Side-chain swaps in a minibinder against pancreas/duodenum homeobox protein 1

The target was a protein from Thermodesulfobacteriota annotated as pancreas/duodenum homeobox protein 1, and the sequence used may be one domain of it.

Target sequence: MSNYHTVFNKELLLSVFPPERTDEFFEALFGGAEEGAYDIELSFVQGSEDQLEFSLDLLQRQGKCLVCSLTYGLPQVFSRHPIININKMVKELLLAVNKDSSTAKWKLNNTQEISKQKHSIPLIVTF

The site had two neighbouring parts. One ran from target E27 to G31, with hydrophobic side chains at L29 and F30. The other began at L70, followed a helix through Y72, G73, L74, Q76, V77 and R80, and ended in a loop carrying H81, P82 and I83.

The starting minibinder had 64 residues: NRAEFEGNPVLYAEIVETFVKNNPHPEAERIYQALKRRVEGGEEVSLEEFNAIMRRLLRIFKAQ

Co-folded model of the target and the binder:
């Protein structure tokens, strides 16, 4: 249990979801990465014997408007998006703790406003 | 991957539907319905057309 925070450190999480994937997502969505209002960052929240909680953090880019940027539709969009690719993320995260993704389930919960500069999309992995 | 996204009008319509339903606006709904009709009719929708639709939706939402 306490080992989860050691495993899901910043280096691992950045390898699972690197900053370049955010730009790739905006290029696919809008035709240019500069159209994006936020950076997407994977973070670890907590874990138990049968559940892990991560967050896809939406961090407002300088000079942009996060609250204007359609974030409340994103969980459904991300769930099916081949560039975001939650299935691959979950497989990599579970491998890091020696768990088989074939017996696991995941879901994205609704976008939460943490602040005007930060929204969170919780990723719940059950195994 | 990007290859699965390019040339996927069904996915484009699903994405547009999702944003329009979460951000109601009469013009946004008209844009979605027009795209939906094209996709249901088996028409091609290029990535550039999809990008233009999404940029238009973003501008509509920002204006609110």
């Amino acid at each position: 249990m306490s080992n989860y925070h050691t495993v899901f450190n910043k280096e691992l999480l950045l390898s699972v979801f690197p900053p370049e994937r955010t730009d790739e997502f905006f290029e696919a969505l809008f035709g240019g990465a500069e159209e994006g209002a936020y950076d997407i960052e994977l973070s670890f929240v907590q874990g138990s014997e049968d559940q892990l909680e991560f967050s896809l953090d939406l961090l407002q880019r300088q000079g942009k408007c996060l609250v204007c940027s359609l974030t409340y539709g994103l969980p459904q969009v991300f769930s099916r998006h081949p560039i975001i690719n939650i299935n691959k993320m979950v497989k990599e995260l579970l491998l890091a703790v020696n768990k088989d993704s074939s017996t696991a389930k995941w879901k994205l919960n609704n976008t939460q406003e943490i602040s005007k500069q930060k929204h969170s999309i919780p990723l719940i992995v059950t195994f | 991957n990007r290859a699965e996204f390019e040339g996927n009008p069904v996915l484009y319509a699903e994405i547009v539907e999702t944003f329009v339903k979460n951000n109601p606006h009469p013009e946004a709904e008209r844009i979605y319905q027009a795209l939906k009709r094209r996709v249901e009719g088996g028409e091609e929708v290029s990535l550039e057309e999809f990008n233009a639709i999404m940029r238009r939706l973003l501008r509509i939402f920002k204006a609110q």

Its N-terminal loop lay against target P82, its first helix ran along the target helix bearing G73 and V77, and its third helix covered target L29, F30 and L70. Nothing was tested at the bench, so all structures and binding effects here are a model's predictions. Each variant was made from, and compared with, the best design up to that point, called the reference. Swaps always refer to binder positions.

The first variant was N22Y, in the first helix, where the asparagine rested against target Y72 and G73. Computed binding went up, and this variant became the reference. The tyrosine kept those contacts and also reached target Q76. Glycine has no side chain and leaves a flat patch on a helix, so a broad ring probably covered the surface around G73 better than a small amide could.

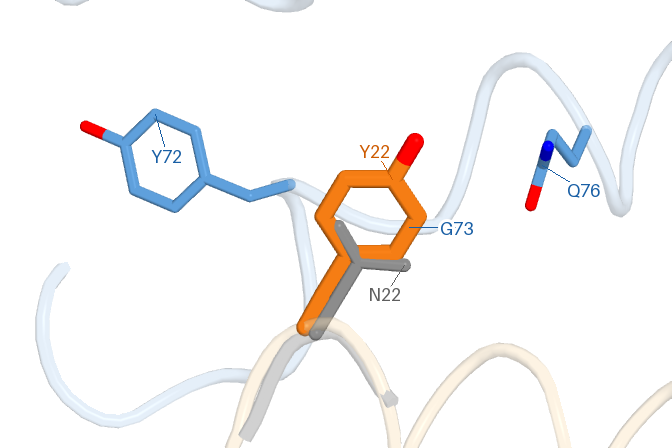
The N22Y swap beside target Y72, G73 and Q76, with the old side chain gray, the new one orange and target residues blue. The close-ups each come from a single predicted structure, whose polar contacts are dashed; the text goes by what most predictions agree on, which may be fewer bonds.

N51Q lengthened an amide in the third helix. The asparagine hydrogen-bonded to the backbone of target A28 and L29 and lay against F30 and G31. Computed binding stayed about level, and the swap was not kept. The glutamine bonded to the backbone of target E27 and A28 instead, still touching F30 and G31, and binder T18 gained a hydrogen bond to target Q76. The longer amide seemed to trade one backbone partner for another.

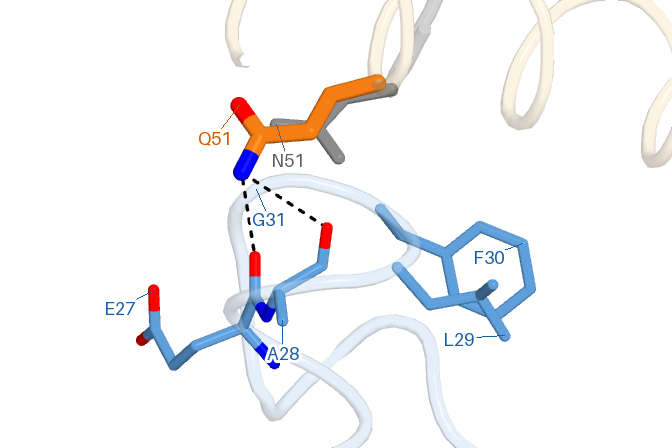
The N51Q swap with target residues E27 to G31.

K21V+R59L replaced two positively charged residues with hydrophobic ones. K21, in the first helix, only grazed target Q76, and R59, in the third, had no consistent partner on the target. Predicted binding was essentially unchanged, and the reference stood. Neither new side chain held a contact with the target, which suggests that both positions were too peripheral for added hydrophobic surface to help.

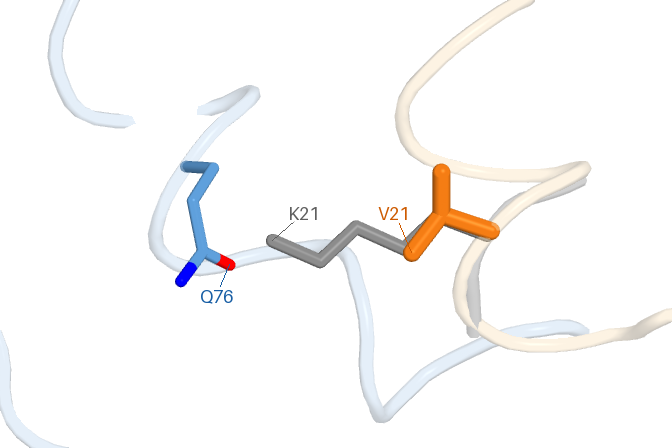
The K21V swap, from the K21V+R59L variant, near target Q76.

N51H put an imidazole ring in place of the amide that bonded to the backbone of target A28 and L29. This variant was predicted to bind more weakly and was dropped. The histidine bonded to the backbone of target E27 and A28 and touched F30 and G31, as glutamine had, while binder F19 picked up target L29. The contacts alone did not explain the loss, though a rigid ring may have been harder to seat than an amide.

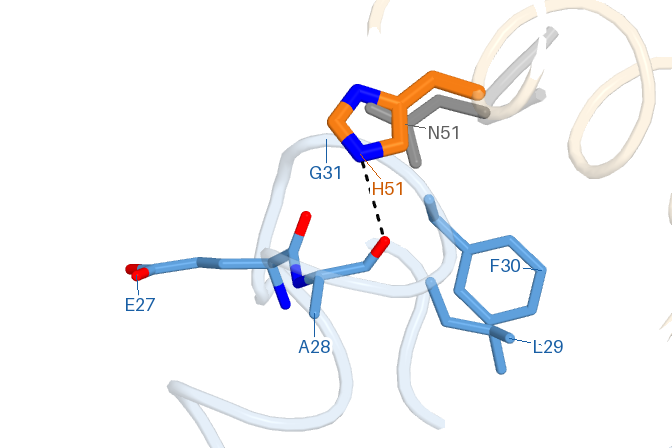
The N51H swap with target residues E27 to G31.

Y22F+F50Q removed the hydroxyl from the ring lying on target Y72, G73 and Q76, and put a polar side chain where F50, in the third helix, leaned on target L29. Computed binding went down sharply, and neither swap was kept. F22 retained the tyrosine's partners, but Q50 had no steady hold on the target. Binder N1 and E4 also lost target P82, while binder R2, Y12 and T18 found new contacts with target I83, L29 and R80, respectively. Losing the hydrophobic cover on L29 was a plausible cause, but the two swaps could not be separated.

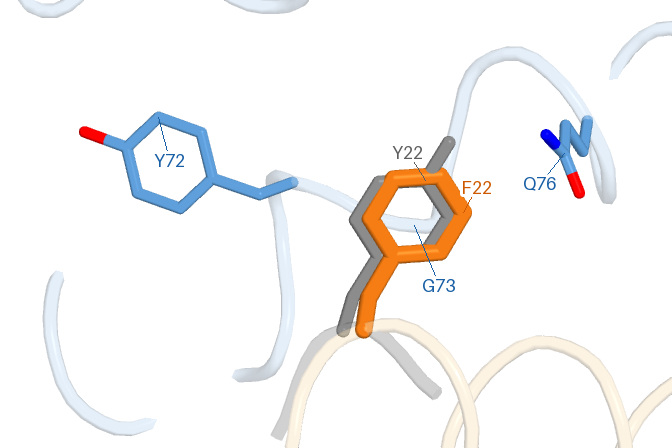
The Y22F swap, from the Y22F+F50Q variant, with target Y72, G73 and Q76.

N51F placed a nonpolar ring where the asparagine hydrogen-bonded to the backbone of target A28 and L29. The variant was predicted to bind much more weakly and was set aside. The phenylalanine touched target A28 through G31 but could make no side-chain hydrogen bonds, and binder F5 lost its contact with target P82. Covering backbone polar groups without giving them a partner is usually costly, and the ring's bulk may have added to the penalty.

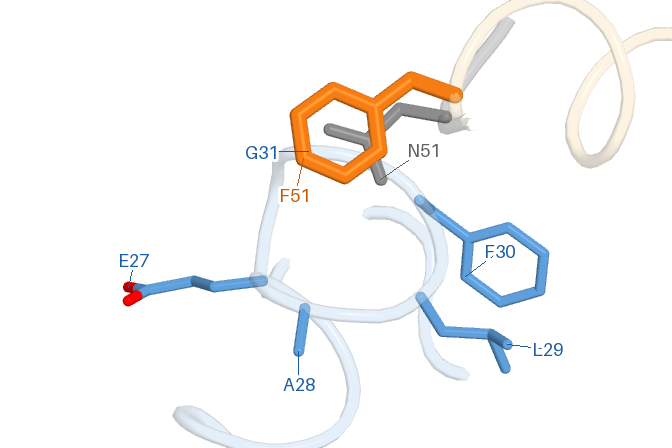
The N51F swap with target residues E27 to G31.

F50L exchanged the ring resting on target L29 for a smaller hydrophobic side chain. Computed binding went down, so the reference kept its phenylalanine. The leucine made no lasting target contact. As in the variant containing F50Q, binder N1 and E4 came away from target P82 and binder R2 met target I83; binder Y12 now bonded to the backbone of target A28. Leucine was probably too short to reach L29, which may have let the binder settle differently.

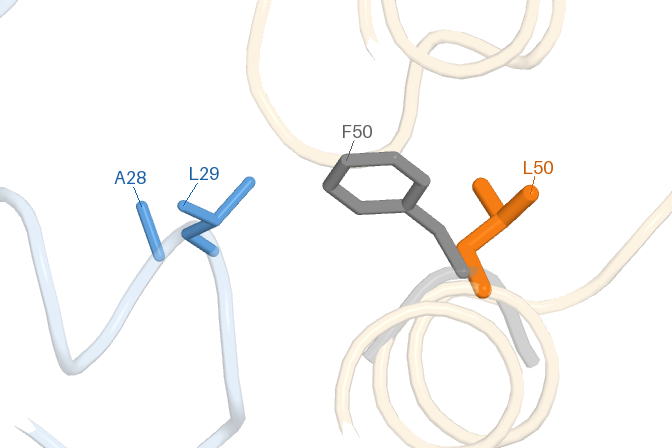
The F50L swap near target A28 and L29.

N1S+F61W altered both ends of the binder. N1 made a backbone-to-backbone hydrogen bond with target P82, and F61, late in the third helix, lay against target L70. The pair was predicted to bind more tightly and joined N22Y in the reference. S1 kept the backbone bond, and W61 stayed on L70. The larger indole may have covered that leucine more fully, but the partners were unchanged and neither swap was tried alone, so the gain could not be assigned to either.

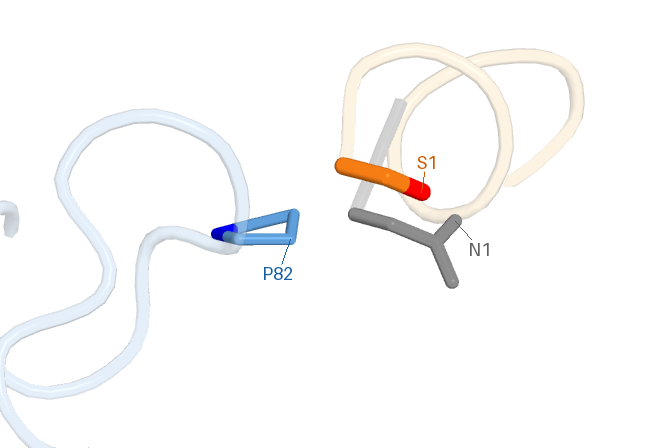
The N1S swap, from the N1S+F61W variant, beside target P82.

R2Q removed a positive charge from the N-terminal loop, where the arginine brushed target E27 and I83. Computed binding went down, and the arginine stayed. The glutamine only skimmed target E24, A28 and I83, although binder Y22 gained a hydrogen bond to target Q76. Such light contacts explained little, but the arginine may have supplied a longer-range attraction to the acidic E24 and E27.

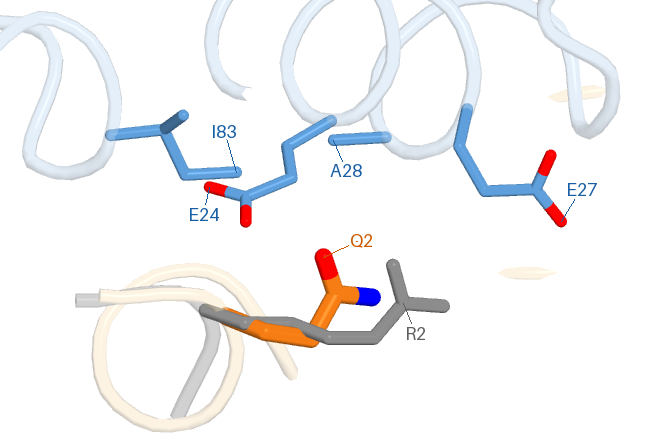
The R2Q swap with target E24, E27, A28 and I83.

L11H introduced a polar ring in the first helix, where the leucine sat against target P82 in the reference. The result was predicted to bind more weakly and was not kept. The histidine had no stable target contact, binder S1 and E4 lost P82, and binder I15 lost target V77. New contacts from binder F19 to target L29 and from binder R55 to target E35 did not compensate. The leucine likely helped to hold this end of the interface together around the proline's nonpolar ring.

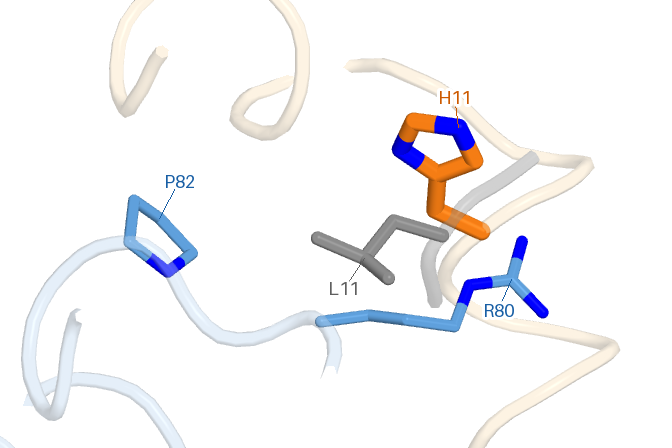
The L11H swap near target R80 and P82.

F50L was tried again, now alongside S1 and W61, once more replacing the ring on target L29. This time computed binding hardly moved, and the reference was unchanged. The leucine still did not engage the target, but binder Y12 lay against target L29 and bonded to its backbone, binder R2 reached target I83, and the P82 contacts survived. Y12 may have stood in for the missing ring, so the cost of shrinking F50 appeared to depend on the rest of the design.

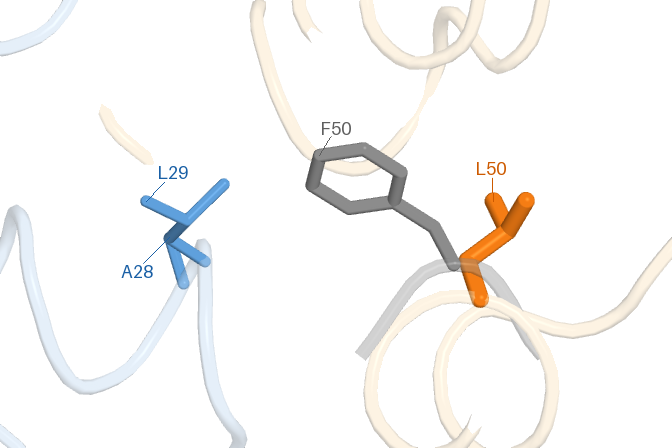
The F50L swap, made in the design carrying S1 and W61, near target A28 and L29.

F5I+N51Y changed the loop phenylalanine that touched target A28, H81 and P82, together with the asparagine bonded to the backbone of target A28 and L29. Computed binding went down steeply, and both swaps were discarded. I5 kept A28 and P82 but missed H81, and binder S1 lost its bond to P82. Y51 lay across target A28 through G31 and bonded to the backbone of E27, while binder F19 gained target L29. The result was consistent with the poor showing of other rings at position 51, although the smaller residue at position 5 could have shared the blame.

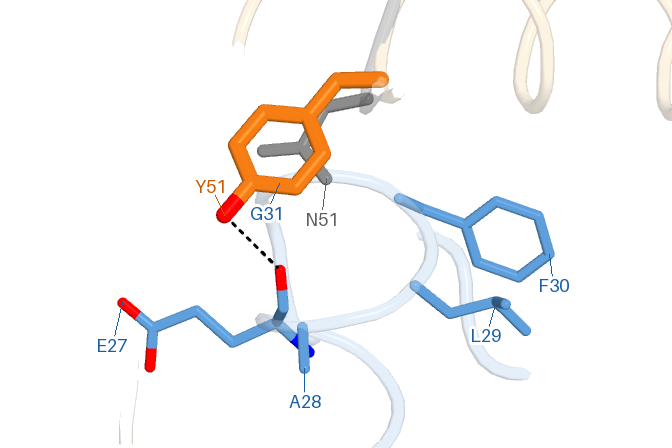
The N51Y swap, from the F5I+N51Y variant, with target residues E27 to G31.

N51Q was also revisited with S1 and W61 present, replacing the same asparagine and its bonds to the backbone of target A28 and L29. Here the variant was predicted to bind more tightly, and it became the reference. The glutamine again bonded to the backbone of target E27 and A28 and touched F30 and G31, but now also nestled against A28. That closer fit may explain the gain. Since the swap had been neutral earlier, its benefit seemed to depend on context.

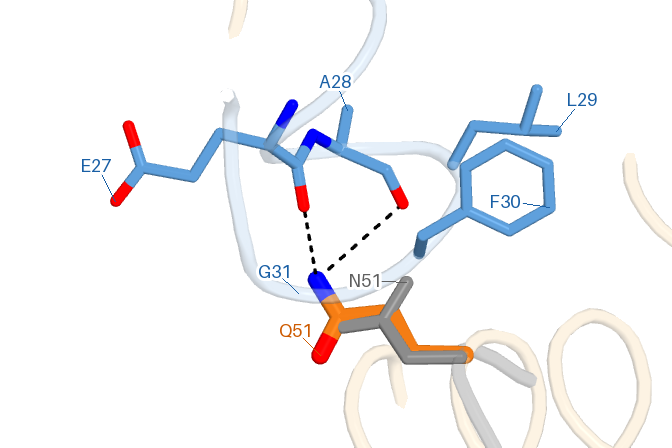
The N51Q swap, made in the design carrying S1 and W61, with target residues E27 to G31.

Y22G removed the side chain that covered target Y72 and G73 in this reference. Computed binding went down, and the tyrosine was retained. The glycine made only a glancing contact with target L70, and binder T18 lost target Q76. This supported the idea that the ring supplied useful contact surface, though glycine's flexibility may also have loosened the end of the binder's helix.

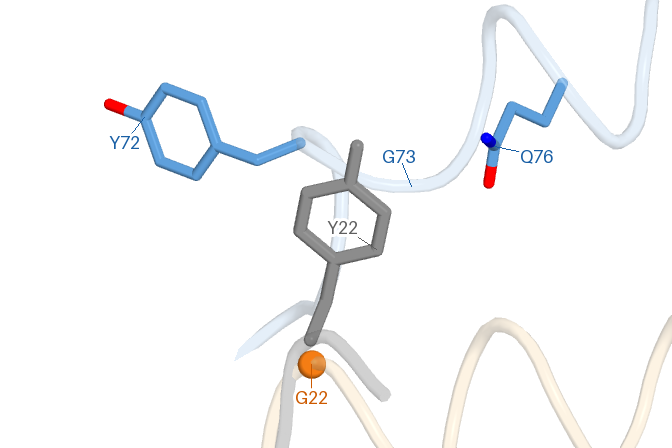
The Y22G swap with target Y72, G73 and Q76.

L58F enlarged a third-helix side chain that rested on target F30. There was no clear change in predicted binding, and the leucine stayed. The phenylalanine kept F30 and extended to target S69 and L70, and binder T18 gained a hydrogen bond to target Q76. The position apparently had room for a ring, but touching more residues brought no computed advantage.

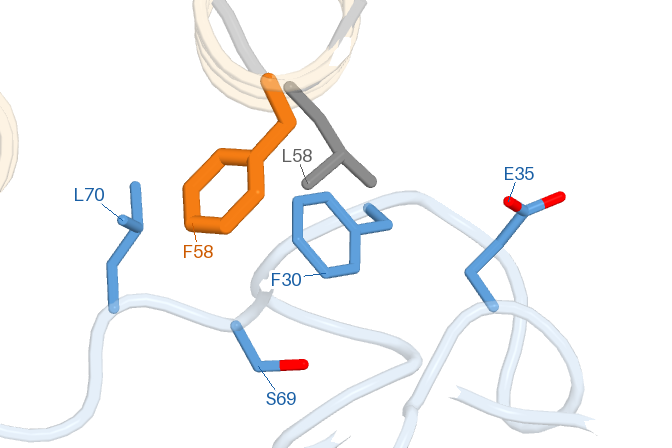
The L58F swap with target F30, E35, S69 and L70.

L47Q made a third-helix residue polar where the leucine only just reached target A28. The variant was predicted to bind more weakly and was passed over. The glutamine's contact with A28 was equally faint, but binder Q51 no longer nestled against that alanine. The leucine, one helical turn from Q51, may have helped indirectly by positioning it.

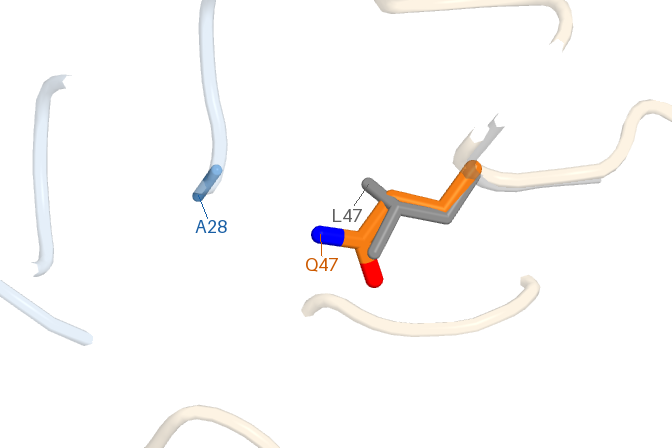
The L47Q swap near target A28.

E14R reversed the charge of a first-helix glutamate that formed a salt bridge with target R80. Computed binding held roughly steady, and the swap was not adopted. The new arginine sat close to R80, with like charges where the bridge had been. The bridge probably contributed little, perhaps because water screened the charges.

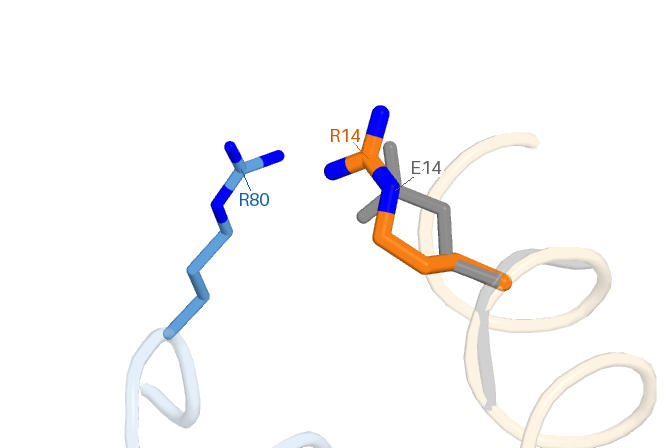
The E14R swap beside target R80.

T18I replaced the first-helix threonine lying against target G73, Q76 and V77 with a larger, nonpolar branched residue. Predicted binding was about the same, and the threonine remained. The isoleucine touched the same target residues, suggesting that the position needed a suitable shape more than it needed a hydroxyl.

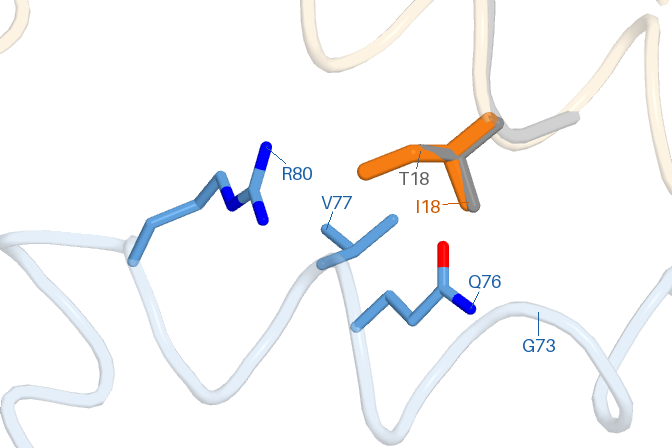
The T18I swap with target G73, Q76, V77 and R80.

The best design overall carried N1S+N22Y+N51Q+F61W. It was predicted to bind much more tightly than the starting design, and its interface was modelled with confidence.

Final sequence: SRAEFEGNPVLYAEIVETFVKYNPHPEAERIYQALKRRVEGGEEVSLEEFQAIMRRLLRIWKAQ

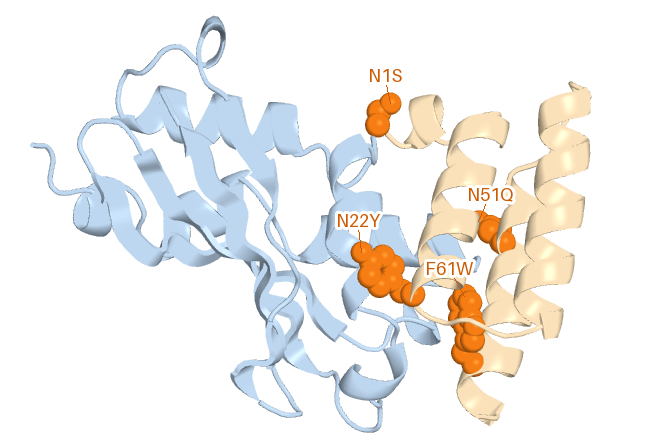
The whole final complex, with the target pale blue, the binder pale orange and the side chains that differ from the start as orange spheres.

Taken together, the predictions favored a largely hydrophobic interface with a well-placed amide. At binder position 51 they favored glutamine or asparagine, bonded to the target backbone around A28, with glutamine ahead in the later background. At position 22 they favored tyrosine over asparagine or glycine for covering target Y72 and G73. Leucine at position 11 suited target P82, and phenylalanine at position 50 was the safest partner for target L29. S1 and W61, at target P82 and L70, were favored as a pair. Binder I15, F19, M54 and R55 formed much of the remaining interface, against target V77, L74, L29 and F30, but were never varied, and F5 was changed only in combination.

The predictions argued against rings at position 51, against the polar swaps tried at 11 and 47, and against trading R2 for glutamine, even though R2 and L47 had little direct contact with the target. They tolerated charge reversal at position 14 and added hydrophobic surface at 18, 21, 58 and 59, but gave no reason to make those swaps.